Side-chain recognition at the surface of phosphopantetheine adenylyltransferase

The target is phosphopantetheine adenylyltransferase from Euryarchaeota.

Target sequence: MKVALGGTFDPLHEGHKRLIRKAFGIGKDVVFGVTSDEMARRKFRRVLPYNLRVRNLKDYVKRTYGVDVRVEKIFDIYGRTIDEDFDIIIVSPETYENARKINEKRIEIGKEPITIVVVDFVLAYDGKPISATRIKNGEIDRFGFRLSQDTYDLGSYPTPPTLRLG

Starting minibinder sequence: SLLTRAQIRRVLKDYVKLFEEVDIEENKKVVPLRMANAVRRGVGPGAKEIHKKLDAILKEKDPEKALKSIVALFP

Modelled complex:
């Protein structure tokens, strides 16, 4: 079975790794759609260049699963999913609507829908989802542990603003 | 390319496993549809009785019943 998995993958965090693990657990042929820099910047103020994001992803997949994967640059939510047949698309609850829109478009052009598999979020220390936004804002690390600068021992003082760490 | 009966059973097993991974009801209906189309490719256009049976099975509104009915074509 051929599996589609899209994302920005920057930074590569435990939520991404769960999606990747599901993809390799269900299918043998996994194709990654990695957002162009332009597409990624619509959501994130700062993002590593496309080539570095792809290198980091491929290195992780090679180390973990022993394969060199196909990666396609994507400029929209559709990527290759309209022009190419996939058996499965792996999404998070956050990206589930993108997969529904993909299937609406596929049906509109006379193609069969892709099977959507939703993978639950990985939770951070506080029971809330790990996300690239939280990591980039300095709230958590890519493992979901608390990330804060330390601060003062103020006792009765107001706590200073949390510094963001990369 | 055409598949042997044993190869078709392996394909069916993969779709049964996939069905267990799908939680949302509207997505469950996609599994027997894609499974049937994989069987159509595997048996080829000349297997008229299989195609006719698949057409009837895909009218079933319960995706689990449809899935099981496709599996039963290849005991």
């Amino acid at each position: 079975m051929k599996v589609a998995l899209g994302g920005t993958f920057d930074p590569l965090h435990e939520g991404h790794k769960r999606l990747i693990r599901k993809a390799f657990g269900i299918g043998k042929d996994v194709v990654f759609g990695v957002t162009s820099d332009e597409m990624a910047r619509r959501k994130f103020r700062r993002v590593l260049p496309y080539n570095l994001r792809v290198r980091n992803l491929k290195d992780y997949v090679k180390r973990t699963y022993g394969v060199d994967v196909r990666v396609e640059k994507i400029f929209d939510i559709y990527g290759r999913t309209i022009d190419e047949d996939f058996d499965i698309i792996i999404v998070s609850p956050e990206t589930y609507e993108n997969a529904r829109k993909i299937n609406e478009k596929r049906i509109e052009i006379g193609k069969e829908p892709i099977t959507i598999v939703v993978v639950d979020f990985v939770l951070a220390y506080d029971g809330k989802p790990i996300s690239a936004t939280r990591i980039k804002n300095g709230e958590i690390d890519r493992f979901g542990f608390r990330l804060s600068q330390d601060t003062y021992d103020l006792g009765s003082y107001p706590t200073p603003p949390t510094l963001r760490l990369g | 390319s055409l598949l042997t009966r044993a190869q078709i059973r392996r394909v069916l097993k993969d779709y049964v496993k996939l069905f267990e991974e799908v939680d949302i009801e509207e997505n469950k209906k996609v599994v027997p549809l894609r499974m049937a189309n994989a069987v159509r490719r595997g048996v080829g256009p000349g297997a008229k009785e299989i195609h006719k049976k698949l057409d009837a099975i895909l009218k079933e509104k319960d995706p689990e019943k449809a899935l099981k009915s496709i599996v039963a074509l290849f005991p």

The structures and binding effects described here may be plausible, but they are computed predictions, not measurements.

The first design carries E26R. Binder Glu26, in helix 2, hydrogen-bonds to target Tyr96 and forms a salt bridge with target Arg100. With the starting sequence as the reference, the mutation sharply lowers predicted affinity. No reliable bound arrangement emerges, probably because an attraction to Arg100 becomes a repulsion.

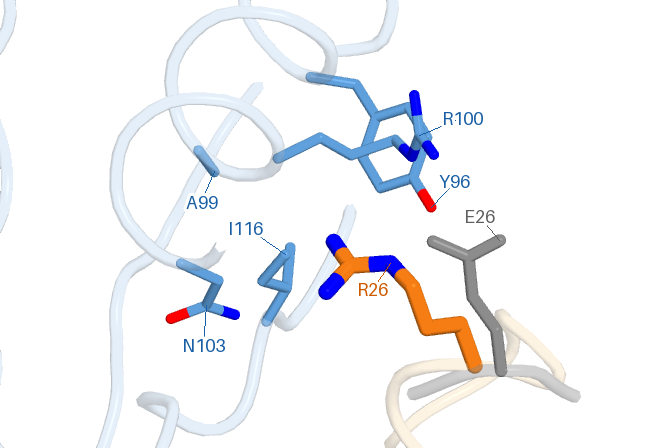
E26R overlaid on the reference pose near target Tyr96 and Arg100, with the old side chain gray, the new one orange and target residues blue. Only one of the repeated predictions is pictured each time, with dashes for its possible hydrogen bonds; the text follows the consensus of the predictions, so the two can differ.

L33M replaces a helix 2 leucine that rests against target Pro113. The sequence containing it is predicted to bind much more loosely, and its placement is uncertain. Methionine is also hydrophobic, but its flexible, unbranched chain may cover the proline ring less well.

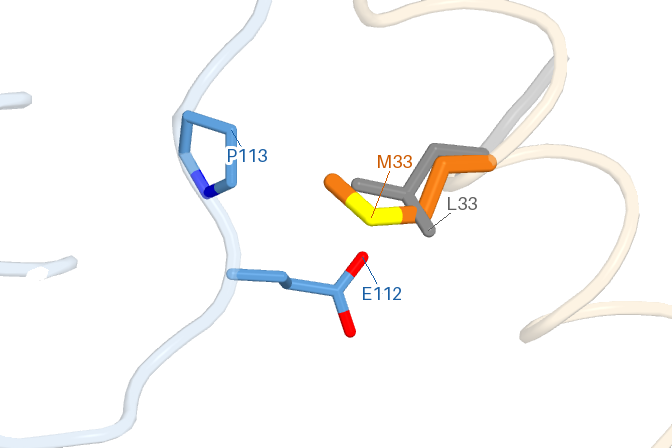
L33M overlaid on the reference pose beside target Glu112 and Pro113.

In helix 1, E21V changes a glutamate that pairs with target Lys22 and lies against target Ile26. In the prediction, this binder falls far short of the reference and has no dependable pose. Valine lacks the charge to pair with lysine and may be too short to reach the isoleucine.

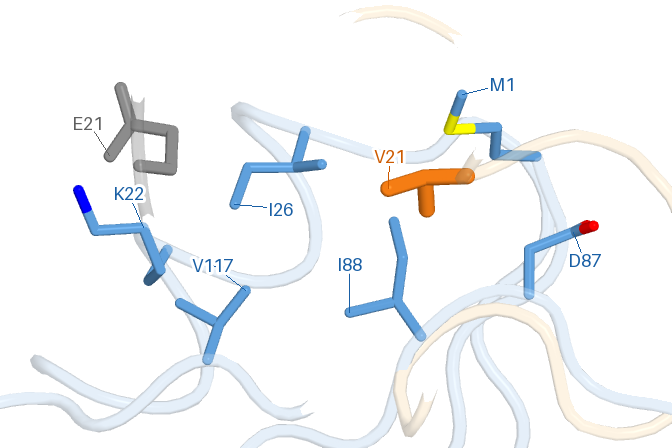
E21V overlaid on the reference pose near target Lys22 and Ile26.

I24R alters the loop between helices 1 and 2, where the binder's isoleucine touches target Tyr96. Relative to the reference, the mutation raises predicted affinity. Arg24 keeps the contact, and binder Asn27 gains a hydrogen bond to the same tyrosine. Arginine's long chain and flat guanidinium group suit an aromatic ring, which may explain the gain together with the added bond. The I24R design becomes the reference.

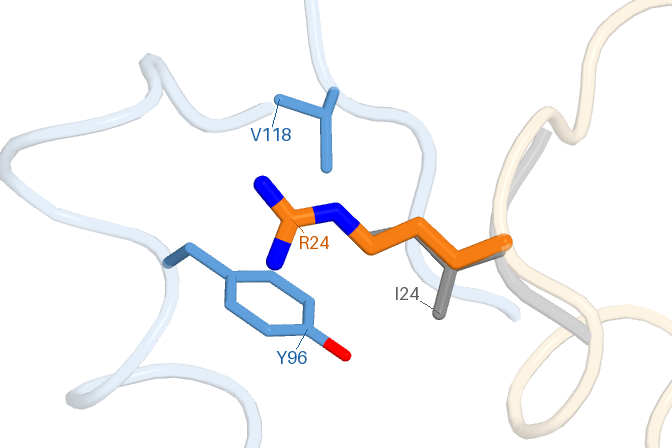
I24R with target Tyr96 and Val118.

Next door in the loop, D23Y replaces an aspartate that only grazes target Val118. This sequence is expected to bind far more weakly than the reference. Tyr23 makes no lasting contact with the target, so the contacts do not explain the size of the loss. The aspartate may help to shape the loop.

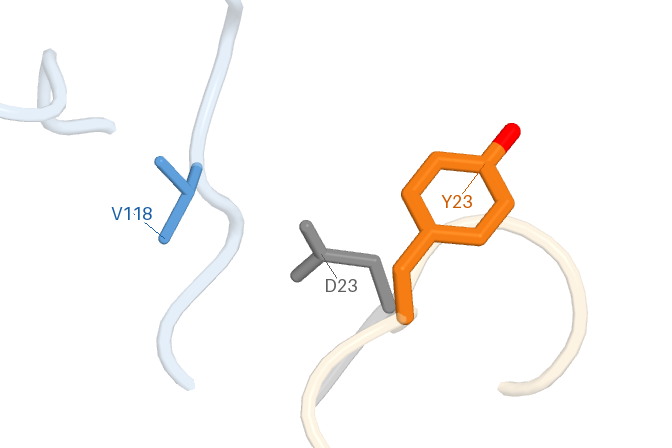
D23Y with target Val118.

L33R puts a charged side chain in place of the binder leucine that meets target Pro113. The binder greatly underperforms the reference in the prediction and cannot be placed with confidence. Target Glu112 is nearby, but any attraction to it seems not to compensate. Since methionine also fares badly, leucine's compact, branched shape probably matters.

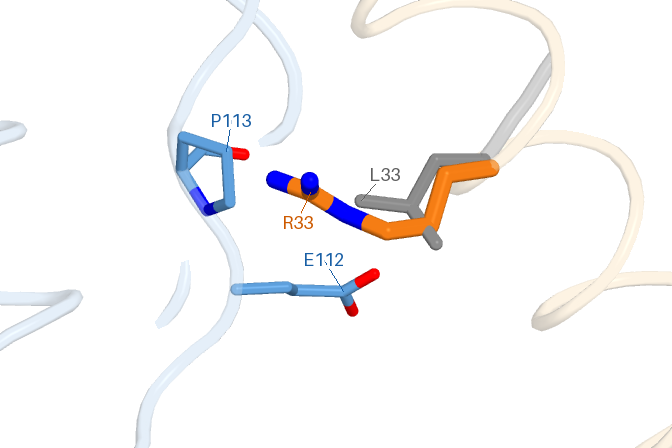
L33R overlaid on the reference pose next to target Glu112 and Pro113.

D14Y changes a helix 1 aspartate that has only a glancing contact with target Met1. Predicted affinity drops far below that of the reference, and the binding geometry is unresolved. So faint a contact offers little explanation, although the ring could crowd this edge of the interface.

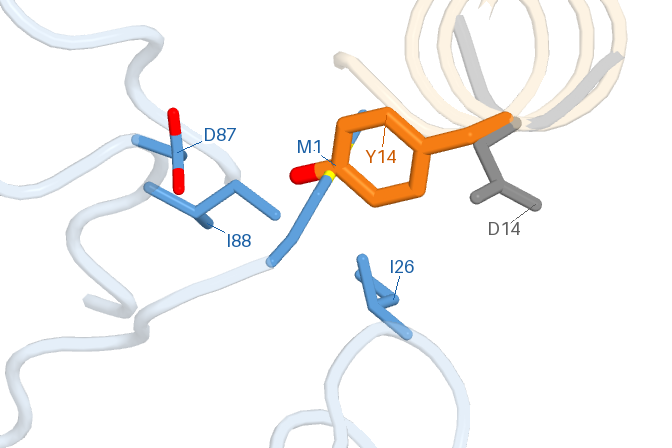
D14Y overlaid on the reference pose near target Met1, Ile26, Asp87 and Ile88.

R34A shortens a helix 2 arginine that forms salt bridges with target Asp85, Asp87 and Glu112 and hydrogen-bonds to the backbone of target Phe86 and Pro113. It also leans on Glu112 and sits near the like charge of target Arg106. The alanine sequence is modelled as binding much more loosely, with no settled pose. A methyl group cannot replace this polar network, whose value apparently outweighs any repulsion from Arg106.

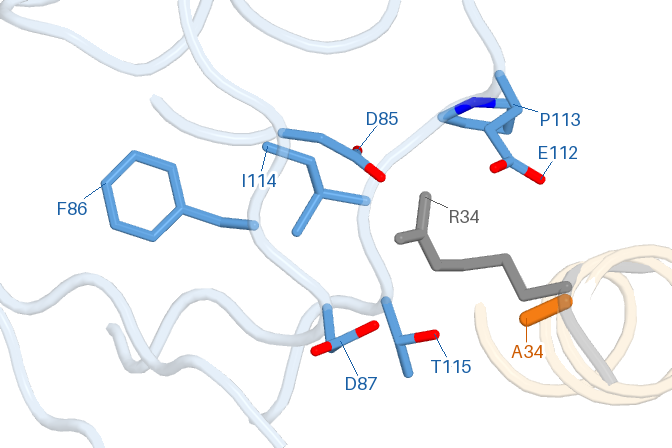
R34A overlaid on the reference pose among target Asp85, Phe86, Asp87, Glu112 and Pro113.

L18M modifies a helix 1 leucine nestled against target Met1, Ile88 and Thr115. This binder is predicted to perform far worse than the reference, and its position on the target is unclear. As at binder position 33, hydrophobicity alone seems insufficient, and the patch may need leucine's branched shape.

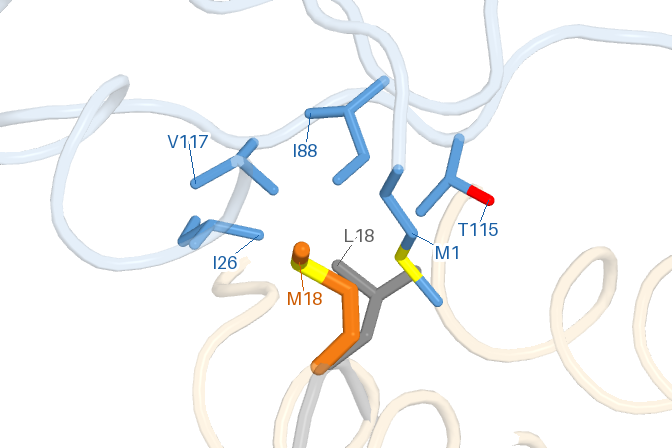
L18M overlaid on the reference pose near target Met1, Ile88 and Thr115.

D14M returns to the binder aspartate that brushes target Met1. Against the reference, the mutation greatly reduces computed affinity and leaves no trustworthy pose. Both tyrosine and methionine add bulk and remove a negative charge. Either change could be responsible, perhaps through the binder's own structure, and the contacts cannot distinguish them.

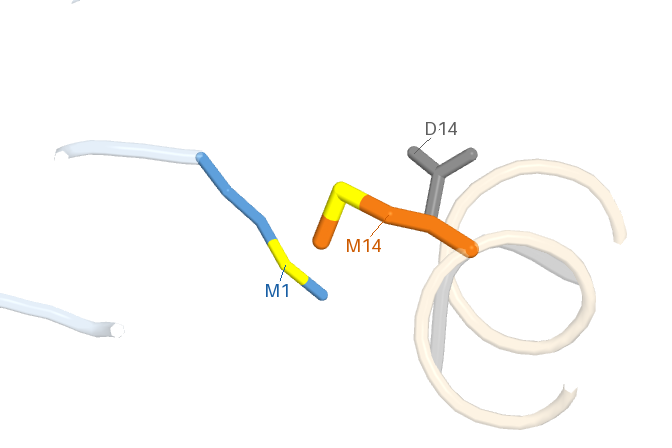
D14M overlaid on the reference pose beside target Met1.

P32V replaces a helix 2 proline that has no persistent contact with the target. The resulting sequence is predicted to bind more tightly. Val32 makes no persistent contact either, but other contacts shift. Binder Val31 now lies against target Thr115 and binder Asn37 against target Glu112, while binder Asn27 loses its packing with target Ile116 and binder Arg34 its packing with Glu112. Valine restores the backbone hydrogen-bond donor that proline lacks, which may let the helix settle more favorably. I24R/P32V becomes the reference.

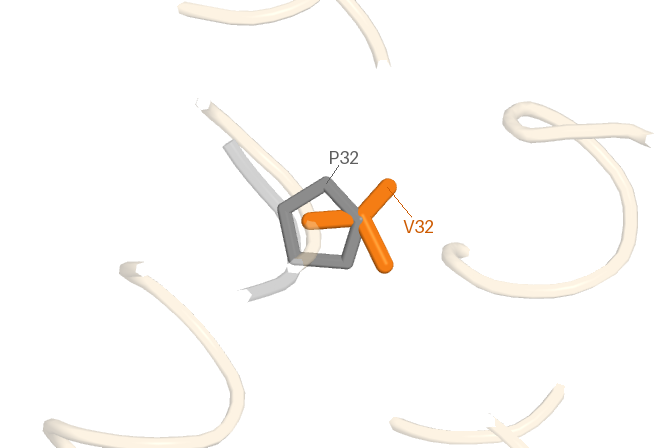
P32V, with no target residue near enough to be drawn.

E21K reverses the charge of the binder glutamate that meets target Lys22 and Ile26. The binder underperforms the reference in the prediction. Lys21 still lies against Ile26, and binder Asn27 regains its contact with target Ile116, but the salt bridge is gone. Its loss is the likely cost shared with E21V. Lysine's long chain may soften that cost by preserving the nonpolar contact.

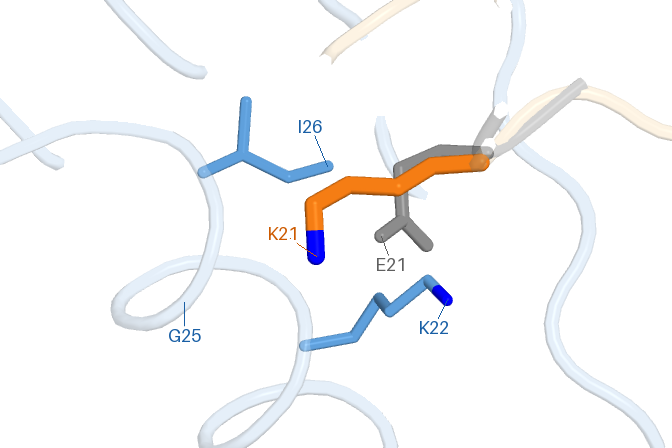
E21K with target Lys22, Gly25 and Ile26.

V31Y enlarges the helix 2 valine that now touches target Thr115. Compared with the reference, it lowers predicted affinity steeply, and no convincing complex forms in the model. There is probably too little room for an aromatic ring against this target strand.

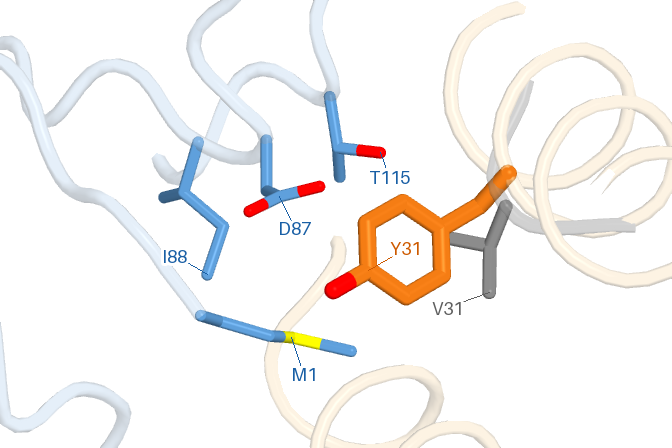
V31Y overlaid on the reference pose near target Met1, Asp87, Ile88 and Thr115.

V30I adds a carbon to the adjacent binder valine, which sits against target Pro113 and Thr115. This sequence is expected to bind about as tightly as the reference. Ile30 keeps the same partners, suggesting that the site accepts a slightly larger branched residue without rewarding it. Val30 is retained.

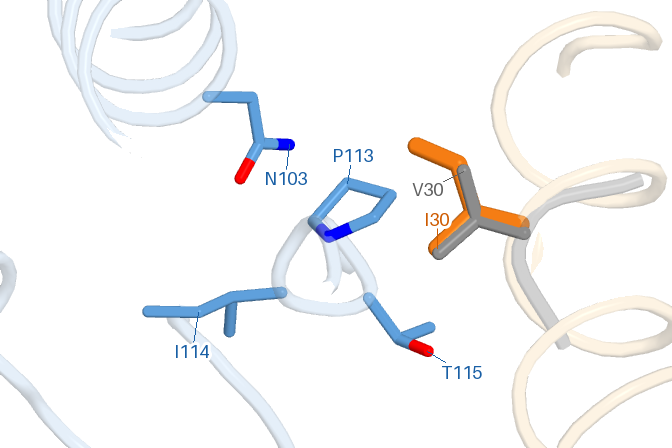
V30I with target Pro113 and Thr115.

E26K revisits the binder glutamate bonded to target Tyr96 and Arg100. The design is predicted to fare far worse than the reference, with no well-defined pose. Lysine, like arginine, cannot accept the tyrosine's hydrogen bond and brings positive charge toward Arg100. Both results suggest that this site favors an acid.

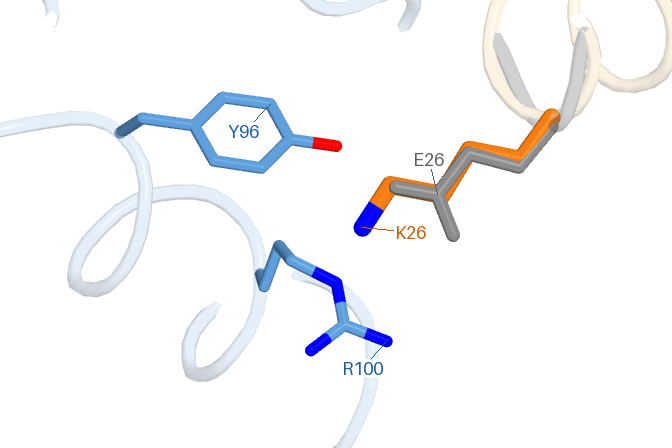
E26K overlaid on the reference pose beside target Tyr96 and Arg100.

N27R lengthens a helix 2 asparagine that, in the current reference, only lightly touches target Tyr96, Thr115 and Ile116. Predicted affinity falls well below the reference level, by a large margin, and the docking is uncertain. Those light contacts do not account for the loss, though arginine may be too large for the space between the chains.

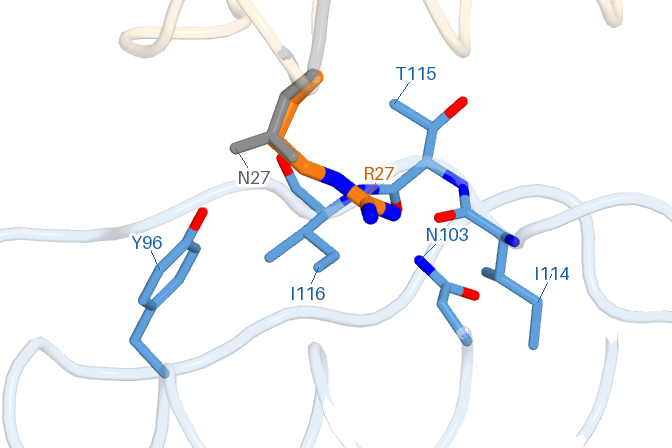
N27R overlaid on the reference pose near target Tyr96, Thr115 and Ile116.

The best design overall is I24R/P32V. It has a confidently modelled interface and is predicted to bind far better than the starting sequence.

Final sequence: SLLTRAQIRRVLKDYVKLFEEVDREENKKVVVLRMANAVRRGVGPGAKEIHKKLDAILKEKDPEKALKSIVALFP

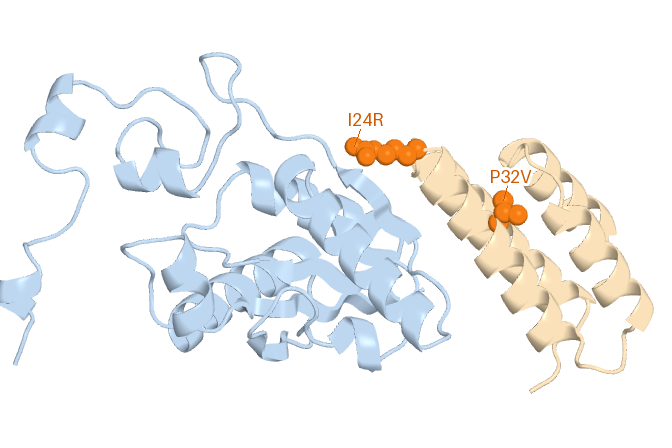
The final complex, with the target pale blue, the binder pale orange and the side chains changed by I24R/P32V as orange spheres.

The predictions favor a binder that combines closely fitted nonpolar side chains with complementary charges. Leucine is preferred at binder position 18, against target Met1, Ile88 and Thr115, and at 33, against target Pro113. Small branched residues suit positions 30 and 31 beside target Thr115, with valine or isoleucine acceptable at 30. Binder Tyr15 also covers target Met1, though it was not varied.

Among the charges, the models favor binder Glu21 opposite target Lys22, binder Glu26 opposite target Tyr96 and Arg100, and binder Arg34 reaching target Asp87, Glu112 and the neighboring backbone. Binder Asn37 and Arg41, both untested, also engage Glu112 in the final model. Arginine is preferred to isoleucine at position 24, against target Tyr96, and valine to proline at 32, within the helix.

The predictions argue against removing or reversing the paired charges, exchanging the contact leucines for methionine, and placing bulky side chains at binder positions 14, 23, 27 or 31. A position that makes little contact with this target is not necessarily free to change.